Side-chain swaps in a minibinder against a TusA family sulfurtransferase

The target was a sulfurtransferase of the TusA family, with this sequence: MTSSSPSSSPPTSSSPGDELDIRGEVCPFTFVRTKLALESLPMGSVLRVITDHEPASRNIPRSATEWGQEVVAVAPLSPGIWAIDLRKRVR

The starting design was an 80-residue minibinder: SDELKERLKKDAKDLIDYLKDLKRYAEENGGKPSEEYIKQLDKFIKEMELIVKFLDFDPFEEDLEQIEEYIIETRNWLQN

Backbone model:
Amino acid sequence: MTSSSPSSSPPTSSSPGDELDIRGEVCPFTFVRTKLALESLPMGSVLRVITDHEPASRNIPRSATEWGQEVVAVAPLSPGIWAIDLRKRVR
Amino acid sequence: SDELKERLKKDAKDLIDYLKDLKRYAEENGGKPSEEYIKQLDKFIKEMELIVKFLDFDPFEEDLEQIEEYIIETRNWLQN
Repeated sequence: MTSSSPSSSPPTSSSPGDELDIRGEVCPFTFVRTKLALESLPMGSVLRVITDHEPASRNIPRSATEWGQEVVAVAPLSPGIWAIDLRKRVR
Repeated sequence: SDELKERLKKDAKDLIDYLKDLKRYAEENGGKPSEEYIKQLDKFIKEMELIVKFLDFDPFEEDLEQIEEYIIETRNWLQN
């Protein structure tokens, strides 16, 4: 009985709320969508943003920092694709 | 600025209404001029809805400038 139950929930290998795939998007929607997604998450959550728009790999971390959130990591996943991990630290 | 933010919010809301009218007209007229056109209208509607929500979250001035440019580009696309 274990449960995976609804519990499947959390282990969380990026539930839909914890990963945002914005490949195909360009500014301003790269940060627009990132901000709205992170706003919807609980404090302390980490959002992984996947983008294929190279300027977003610099702009999203910069804007998240100005907003007061934590940039956990910025790393390429494959040629032309980046992952940006943000932790919610302010409401 | 707050004035620019409020203007862009109104512009985006007005554009949503216009886009929905264009989509409805196209659907009522047999999908003219094309399915791809209707899909692009849907994309713009969703994007403008995101903009309206985003503008409530204290956007940076750079964000406002980029949003303004995008709204202008969207209107230009609709006229071509």

No binder here was made or assayed; the structures and the effects on binding are all computed.

The site was a largely helical face of the target, with a hydrophobic stretch formed by Pro28, Phe29, Phe31, Val32 and Leu36 and charged residues around it. From the binder's second helix, Glu47 and Ile51 met target Phe29, Leu50 and Lys53 met Leu36, and Phe54 lay against Phe31, Val32, Lys35 and Leu36. In the loop that followed, binder Phe57 reached target Lys35, Leu36 and Glu39, and Phe60 rested on Ser63 and Glu66. The binder's third helix covered target Pro28 with Gln66, Ile67 and Tyr70.

1. The first swap was binder Phe54 to Thr, and predicted binding worsened greatly relative to the starting design. The phenyl ring had sat among target Phe31, Val32, Lys35 and Leu36, and with threonine there the binder could not be placed reliably. A short, partly polar side chain presumably left too much of that greasy surface uncovered. The starting design was kept.

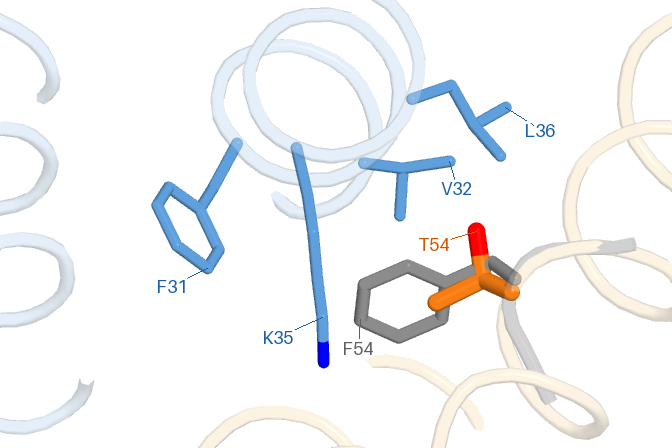
Binder Phe54 to Thr beside target Phe31, Val32, Lys35 and Leu36, with the old side chain gray, the new one orange and the target's residues blue. In every panel, a dashed line is a polar contact in that particular model; some don't hold up in repeat predictions, and the text doesn't count them.

2. Binder Ile51 to Val, together with Ile67 to Leu, gave a variant predicted to be looser than the starting design. Val51 still touched target Phe29, as the isoleucine had, while Leu67 kept the contact with Pro28 and added one with Phe29. The contacts offered no clear explanation, and the loss could not be assigned to either swap. Both were dropped.

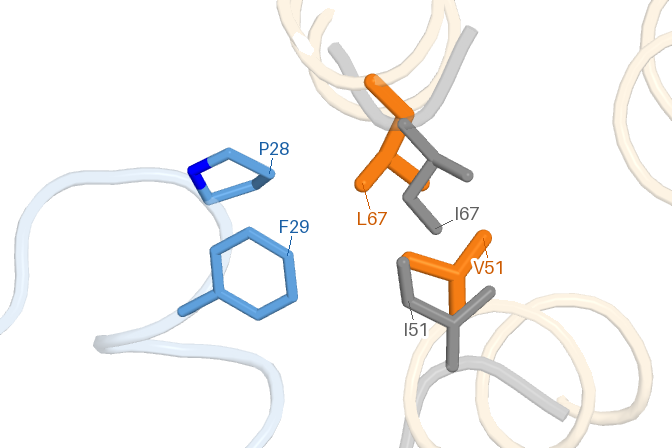
Binder Ile51 to Val and Ile67 to Leu, with target Pro28 and Phe29.

3. With binder Asp58 to Glu, the modelled hold on the target was looser than that of the starting design. This loop aspartate had only grazed target Lys35, and the glutamate made no lasting contact. So marginal a contact explained little, though the shorter side chain may have suited the loop's shape better. Asp58 stayed.

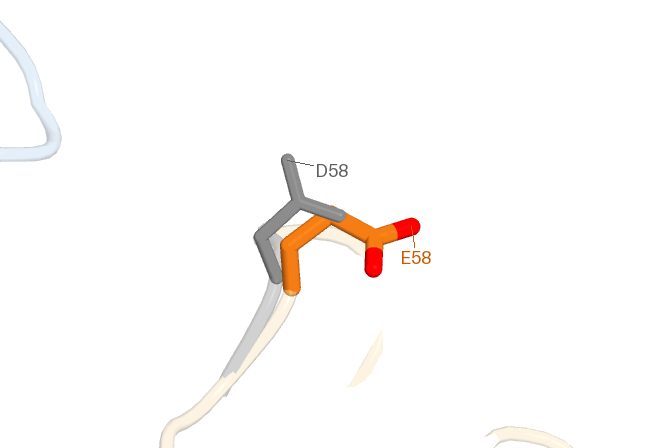
Binder Asp58 to Glu, with the old binder laid onto the new pose and no target residue near enough to be drawn.

4. With binder Glu47 to Asp and Phe54 to Val, computed binding came out much weaker than for the starting design. Glu47 had leaned on target Phe29, close to the like charge of Glu25, and aspartate kept that charge on a shorter arm. Valine removed the ring that had covered target Phe31 and Val32. No convincing complex emerged. The threonine result made position 54 a suspect, but the swaps were not separated, and neither was kept.

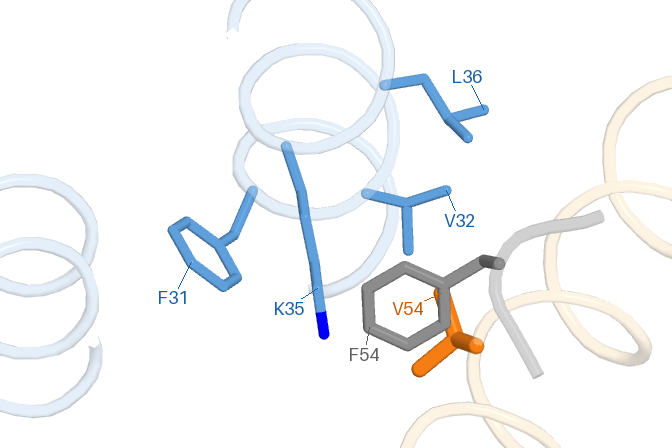
Binder Phe54 to Val, with target Phe31, Val32, Lys35 and Leu36.

5. The predicted effect of binder Phe60 to Tyr was strongly negative. Phe60 had rested against target Ser63 and Glu66, whereas the tyrosine variant had no dependable binding position. The added hydroxyl may have been hard to accommodate there, but without a trustworthy structure that remained a guess. The starting design was still the best design so far.

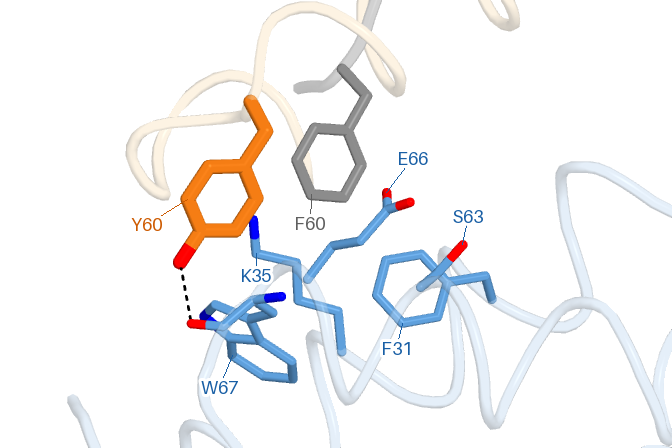
Binder Phe60 to Tyr, with target Phe31, Lys35, Ser63, Glu66 and Trp67.

6. Next came binder Phe60 to Ala with Asp63 to Glu, and predicted binding improved. Alanine gave up the ring's contacts with target Ser63 and Glu66. Binder Asp63 had only brushed target Phe31, but glutamate, a methylene longer, lay against that ring and formed a salt bridge with Lys35. Binder Gln66 also came into contact with Phe31. The extra reach was a plausible source of the gain, although removing the ring at 60 may have helped too. Both swaps were carried forward in the new best design so far.

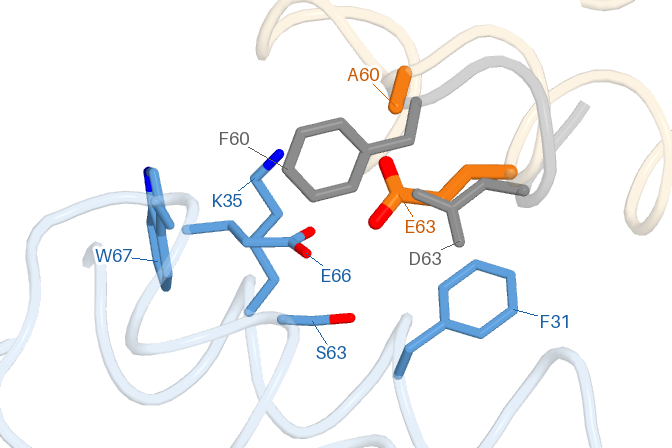
Binder Phe60 to Ala and Asp63 to Glu, with target Phe31, Lys35, Ser63, Glu66 and Trp67.

7. Binder Glu63 to Arg produced a variant predicted to be far looser than the best design so far. The glutamate had touched target Phe31 and paired with Lys35; with arginine, the docking became uncertain. A bulkier, positive side chain beside that lysine probably turned attraction into repulsion. Glu63 was retained.

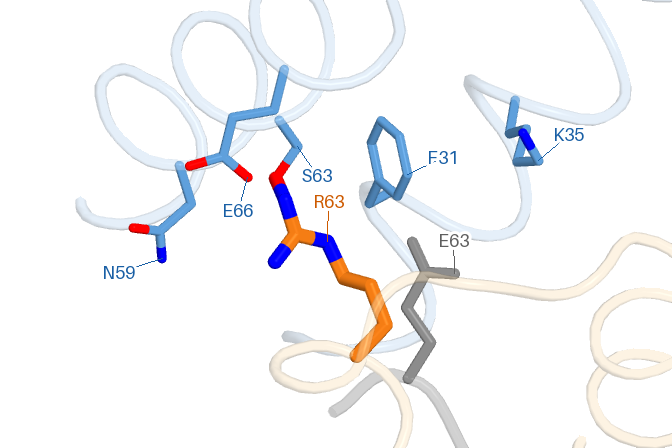
Binder Glu63 to Arg, with target Phe31, Lys35, Asn59, Ser63 and Glu66.

8. Judged against the best design so far, the binder Phe54 to Trp variant had a much looser predicted hold. Phe54 by now lay against target Phe31, Val32 and Lys35, and tryptophan yielded no reliable arrangement in its place. Being aromatic was apparently not enough: the larger indole may not have fitted the space that a phenyl ring filled. The swap was discarded.

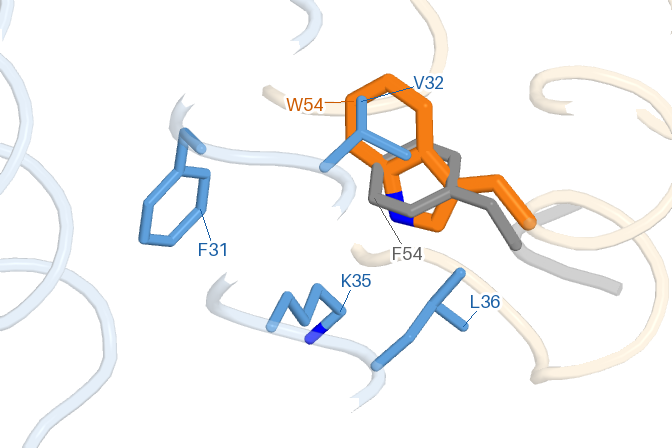
Binder Phe54 to Trp, with target Phe31, Val32, Lys35 and Leu36.

9. With binder Phe54 to Lys, modelled binding came out far weaker than for the best design so far. The ring's contacts with target Phe31, Val32 and Lys35 gave way to an ill-defined complex. Lysine would have brought a flexible, charged chain to a hydrophobic patch, next to the target's own positive Lys35, and either feature could have been costly. Phe54 remained.

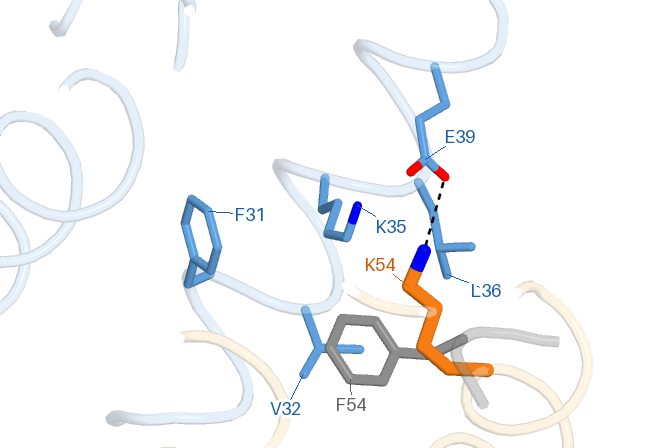
Binder Phe54 to Lys, with target Phe31, Val32, Lys35, Leu36 and Glu39.

10. The computed effect of binder Leu50 to Val with Pro59 to Asn was negative. The binder settled in a different orientation. Leu50 had met target Arg33 and Leu36, whereas Val50 met Val32, Lys35 and Leu36. Pro59 had made no stable contact, but Asn59 lay against target Arg62 and hydrogen-bonded to it and to Ser63. These new bonds did not make up for whatever was lost. The shorter side chain or the more flexible loop might have allowed the shift, and neither swap was kept.

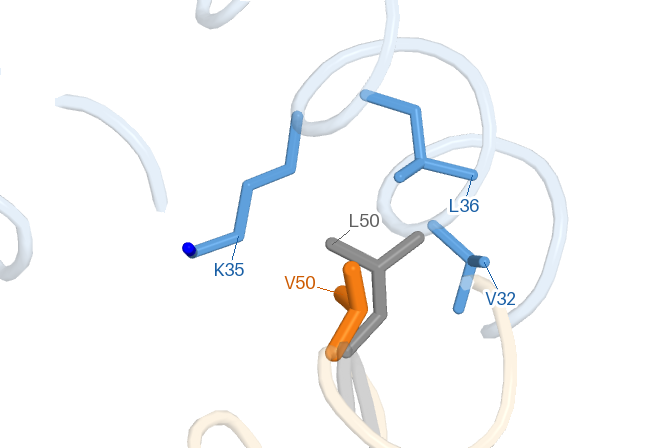
Binder Leu50 to Val, with target Val32, Lys35 and Leu36, and the old binder laid onto the new pose.

11. The next swap was binder Glu47 to Met, and predicted binding worsened sharply. Glu47 had touched target Phe29 while sitting near the negative Glu25. Methionine removed that like charge and might have been expected to suit the phenyl ring, yet the binder found no convincing seat. The contacts did not account for this; simply losing the charge was evidently insufficient. The best design so far was unchanged.

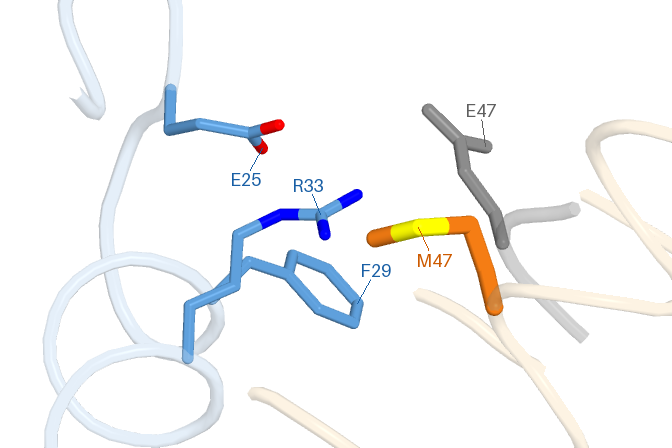
Binder Glu47 to Met, with target Glu25, Phe29 and Arg33.

12. Binder Phe54 to Thr, paired with Glu63 to Leu, was predicted to bind far more loosely than the best design so far. Both original side chains had contacted target Phe31 and Lys35, and leucine could not reproduce the salt bridge. The resulting complex was too uncertain to read. Since Thr54 alone had been enough to do similar damage in the starting design, this said little about Leu63. Both were dropped.

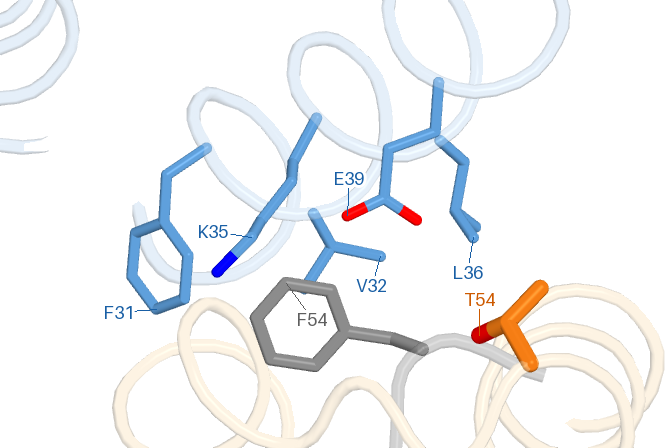
Binder Phe54 to Thr, with target Phe31, Val32, Lys35, Leu36 and Glu39, and the variant laid onto the earlier design's pose.

13. With binder Phe54 to Met and Tyr70 to Thr, the computed hold was much looser than that of the best design so far. The swaps removed one ring from target Phe31, Val32 and Lys35 and another from Pro28 and Phe29, and no credible binding mode remained. Flat aromatic faces stack well on proline and phenylalanine, so either loss could have mattered. Neither swap was carried forward.

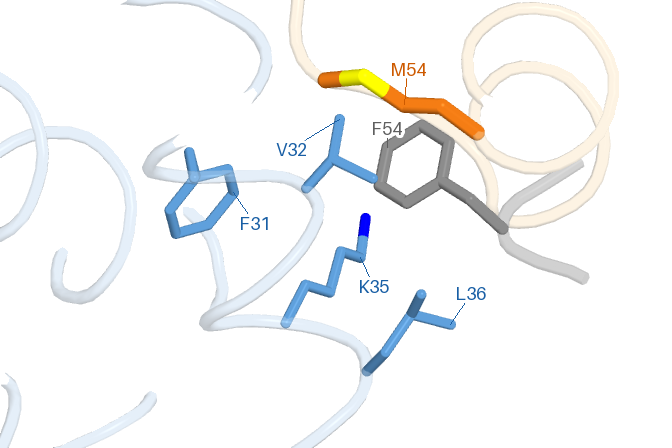
Binder Phe54 to Met, with target Phe31, Val32, Lys35 and Leu36.

14. With binder Glu47 to Leu and Tyr70 to Ile, predicted binding came out much weaker than for the best design so far. Both positions had bordered target Phe29, with the tyrosine also covering Pro28, and the aliphatic pair left the binder's placement unresolved. Leu47 may have shared the difficulty of Met47, or isoleucine may have been a poor substitute for the ring. Both were set aside.

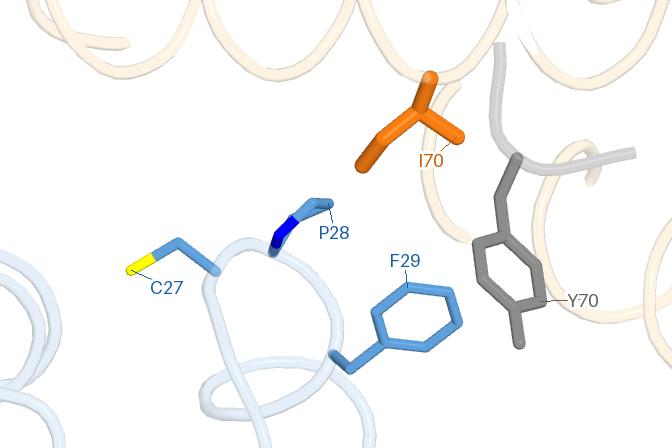
Binder Tyr70 to Ile, with target Cys27, Pro28 and Phe29.

15. The predicted effect of binder Glu47 to Asn was positive. Asparagine preserved the contact with target Phe29 and removed the like-charge pairing with Glu25. Relief of repulsion was a likely contributor, but methionine had also been neutral, so the position seemed to prefer a side chain that was short and polar as well. Asn47 was carried forward in the new best design so far.

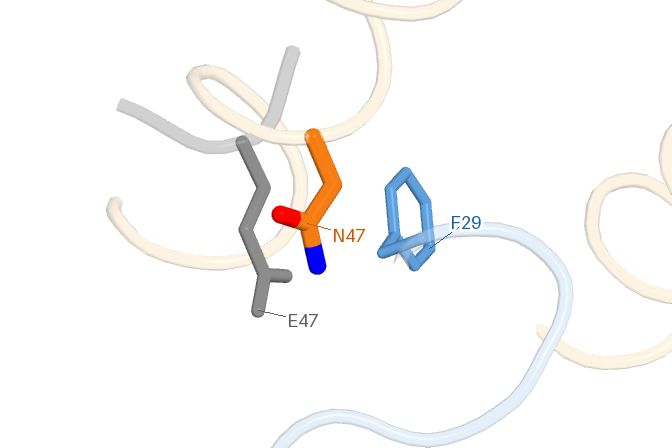
Binder Glu47 to Asn, with target Phe29.

16. The next pair was binder Ile51 to Leu and Glu63 to Arg, and modelled binding worsened greatly. Ile51 had touched target Phe29, while Glu63 had lain against Phe31, paired with Lys35 and by now also hydrogen-bonded to target Ser63. The variant could not be docked with any certainty. Arg63 had fared as badly on its own, so Leu51 could not be judged. Neither was kept.

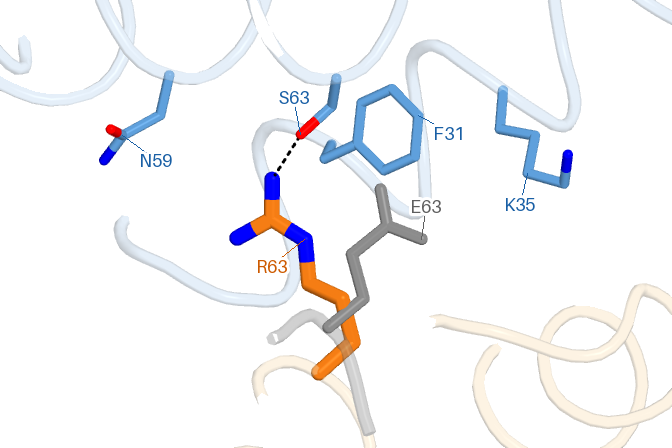
Binder Glu63 to Arg, with target Phe31, Lys35, Asn59 and Ser63.

17. Binder Glu62 to Trp gave a variant predicted to be far tighter than the best design so far. The glutamate had formed a salt bridge with target Arg62. Tryptophan instead spread across target Phe31, Asn59, Arg62, Ser63 and Glu66, and hydrogen-bonded to Glu66. The indole probably suited this mixed surface because it offered both a broad face to bury and a hydrogen-bond donor. The predicted gain came despite the loss of the bridge to Arg62, and of the one between binder Glu63 and target Lys35. Trp62 was kept.

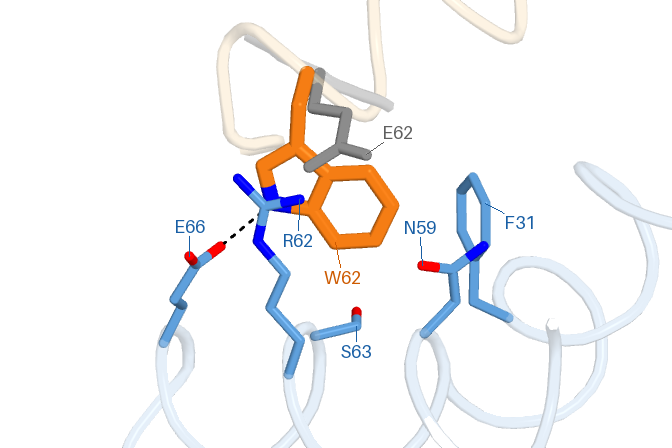
Binder Glu62 to Trp, with target Phe31, Asn59, Arg62, Ser63 and Glu66.

That variant was the best overall, with a confidently modelled interface and much stronger predicted binding than the starting design. It carried Glu47 to Asn, Phe60 to Ala, Glu62 to Trp and Asp63 to Glu: SDELKERLKKDAKDLIDYLKDLKRYAEENGGKPSEEYIKQLDKFIKNMELIVKFLDFDPAEWELEQIEEYIIETRNWLQN

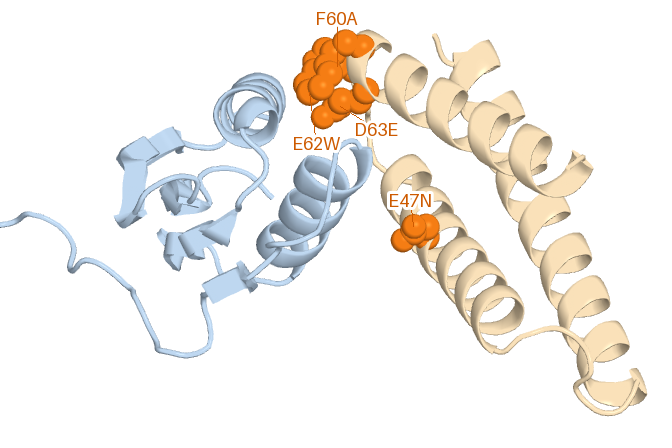
The whole final complex, with the target pale blue, the binder pale orange and the side chains that differ from the start shown as orange spheres.

The predictions favored a binder that covered the target's hydrophobic stretch with closely fitting side chains. They called for phenylalanine at binder position 54, against target Phe31, Val32 and Lys35, and tryptophan at 62, reaching from Phe31 to Glu66. Binder Tyr70, Ile67 and Ile51 covered target Pro28 and Phe29, while Leu50, Lys53 and Phe57 surrounded Leu36, although none of these was changed in isolation.

At the edges, the predictions favored a short, neutral, polar residue at binder 47, near target Glu25, and glutamate at 63 together with alanine at 60. That glutamate ended up against target Phe31 and hydrogen-bonded to Ser63, so its salt bridge appeared dispensable. The changes to avoid, on these predictions, were replacing binder Phe54 with something smaller, larger or charged, and introducing arginine at 63, methionine at 47, tyrosine at 60 or glutamate at 58.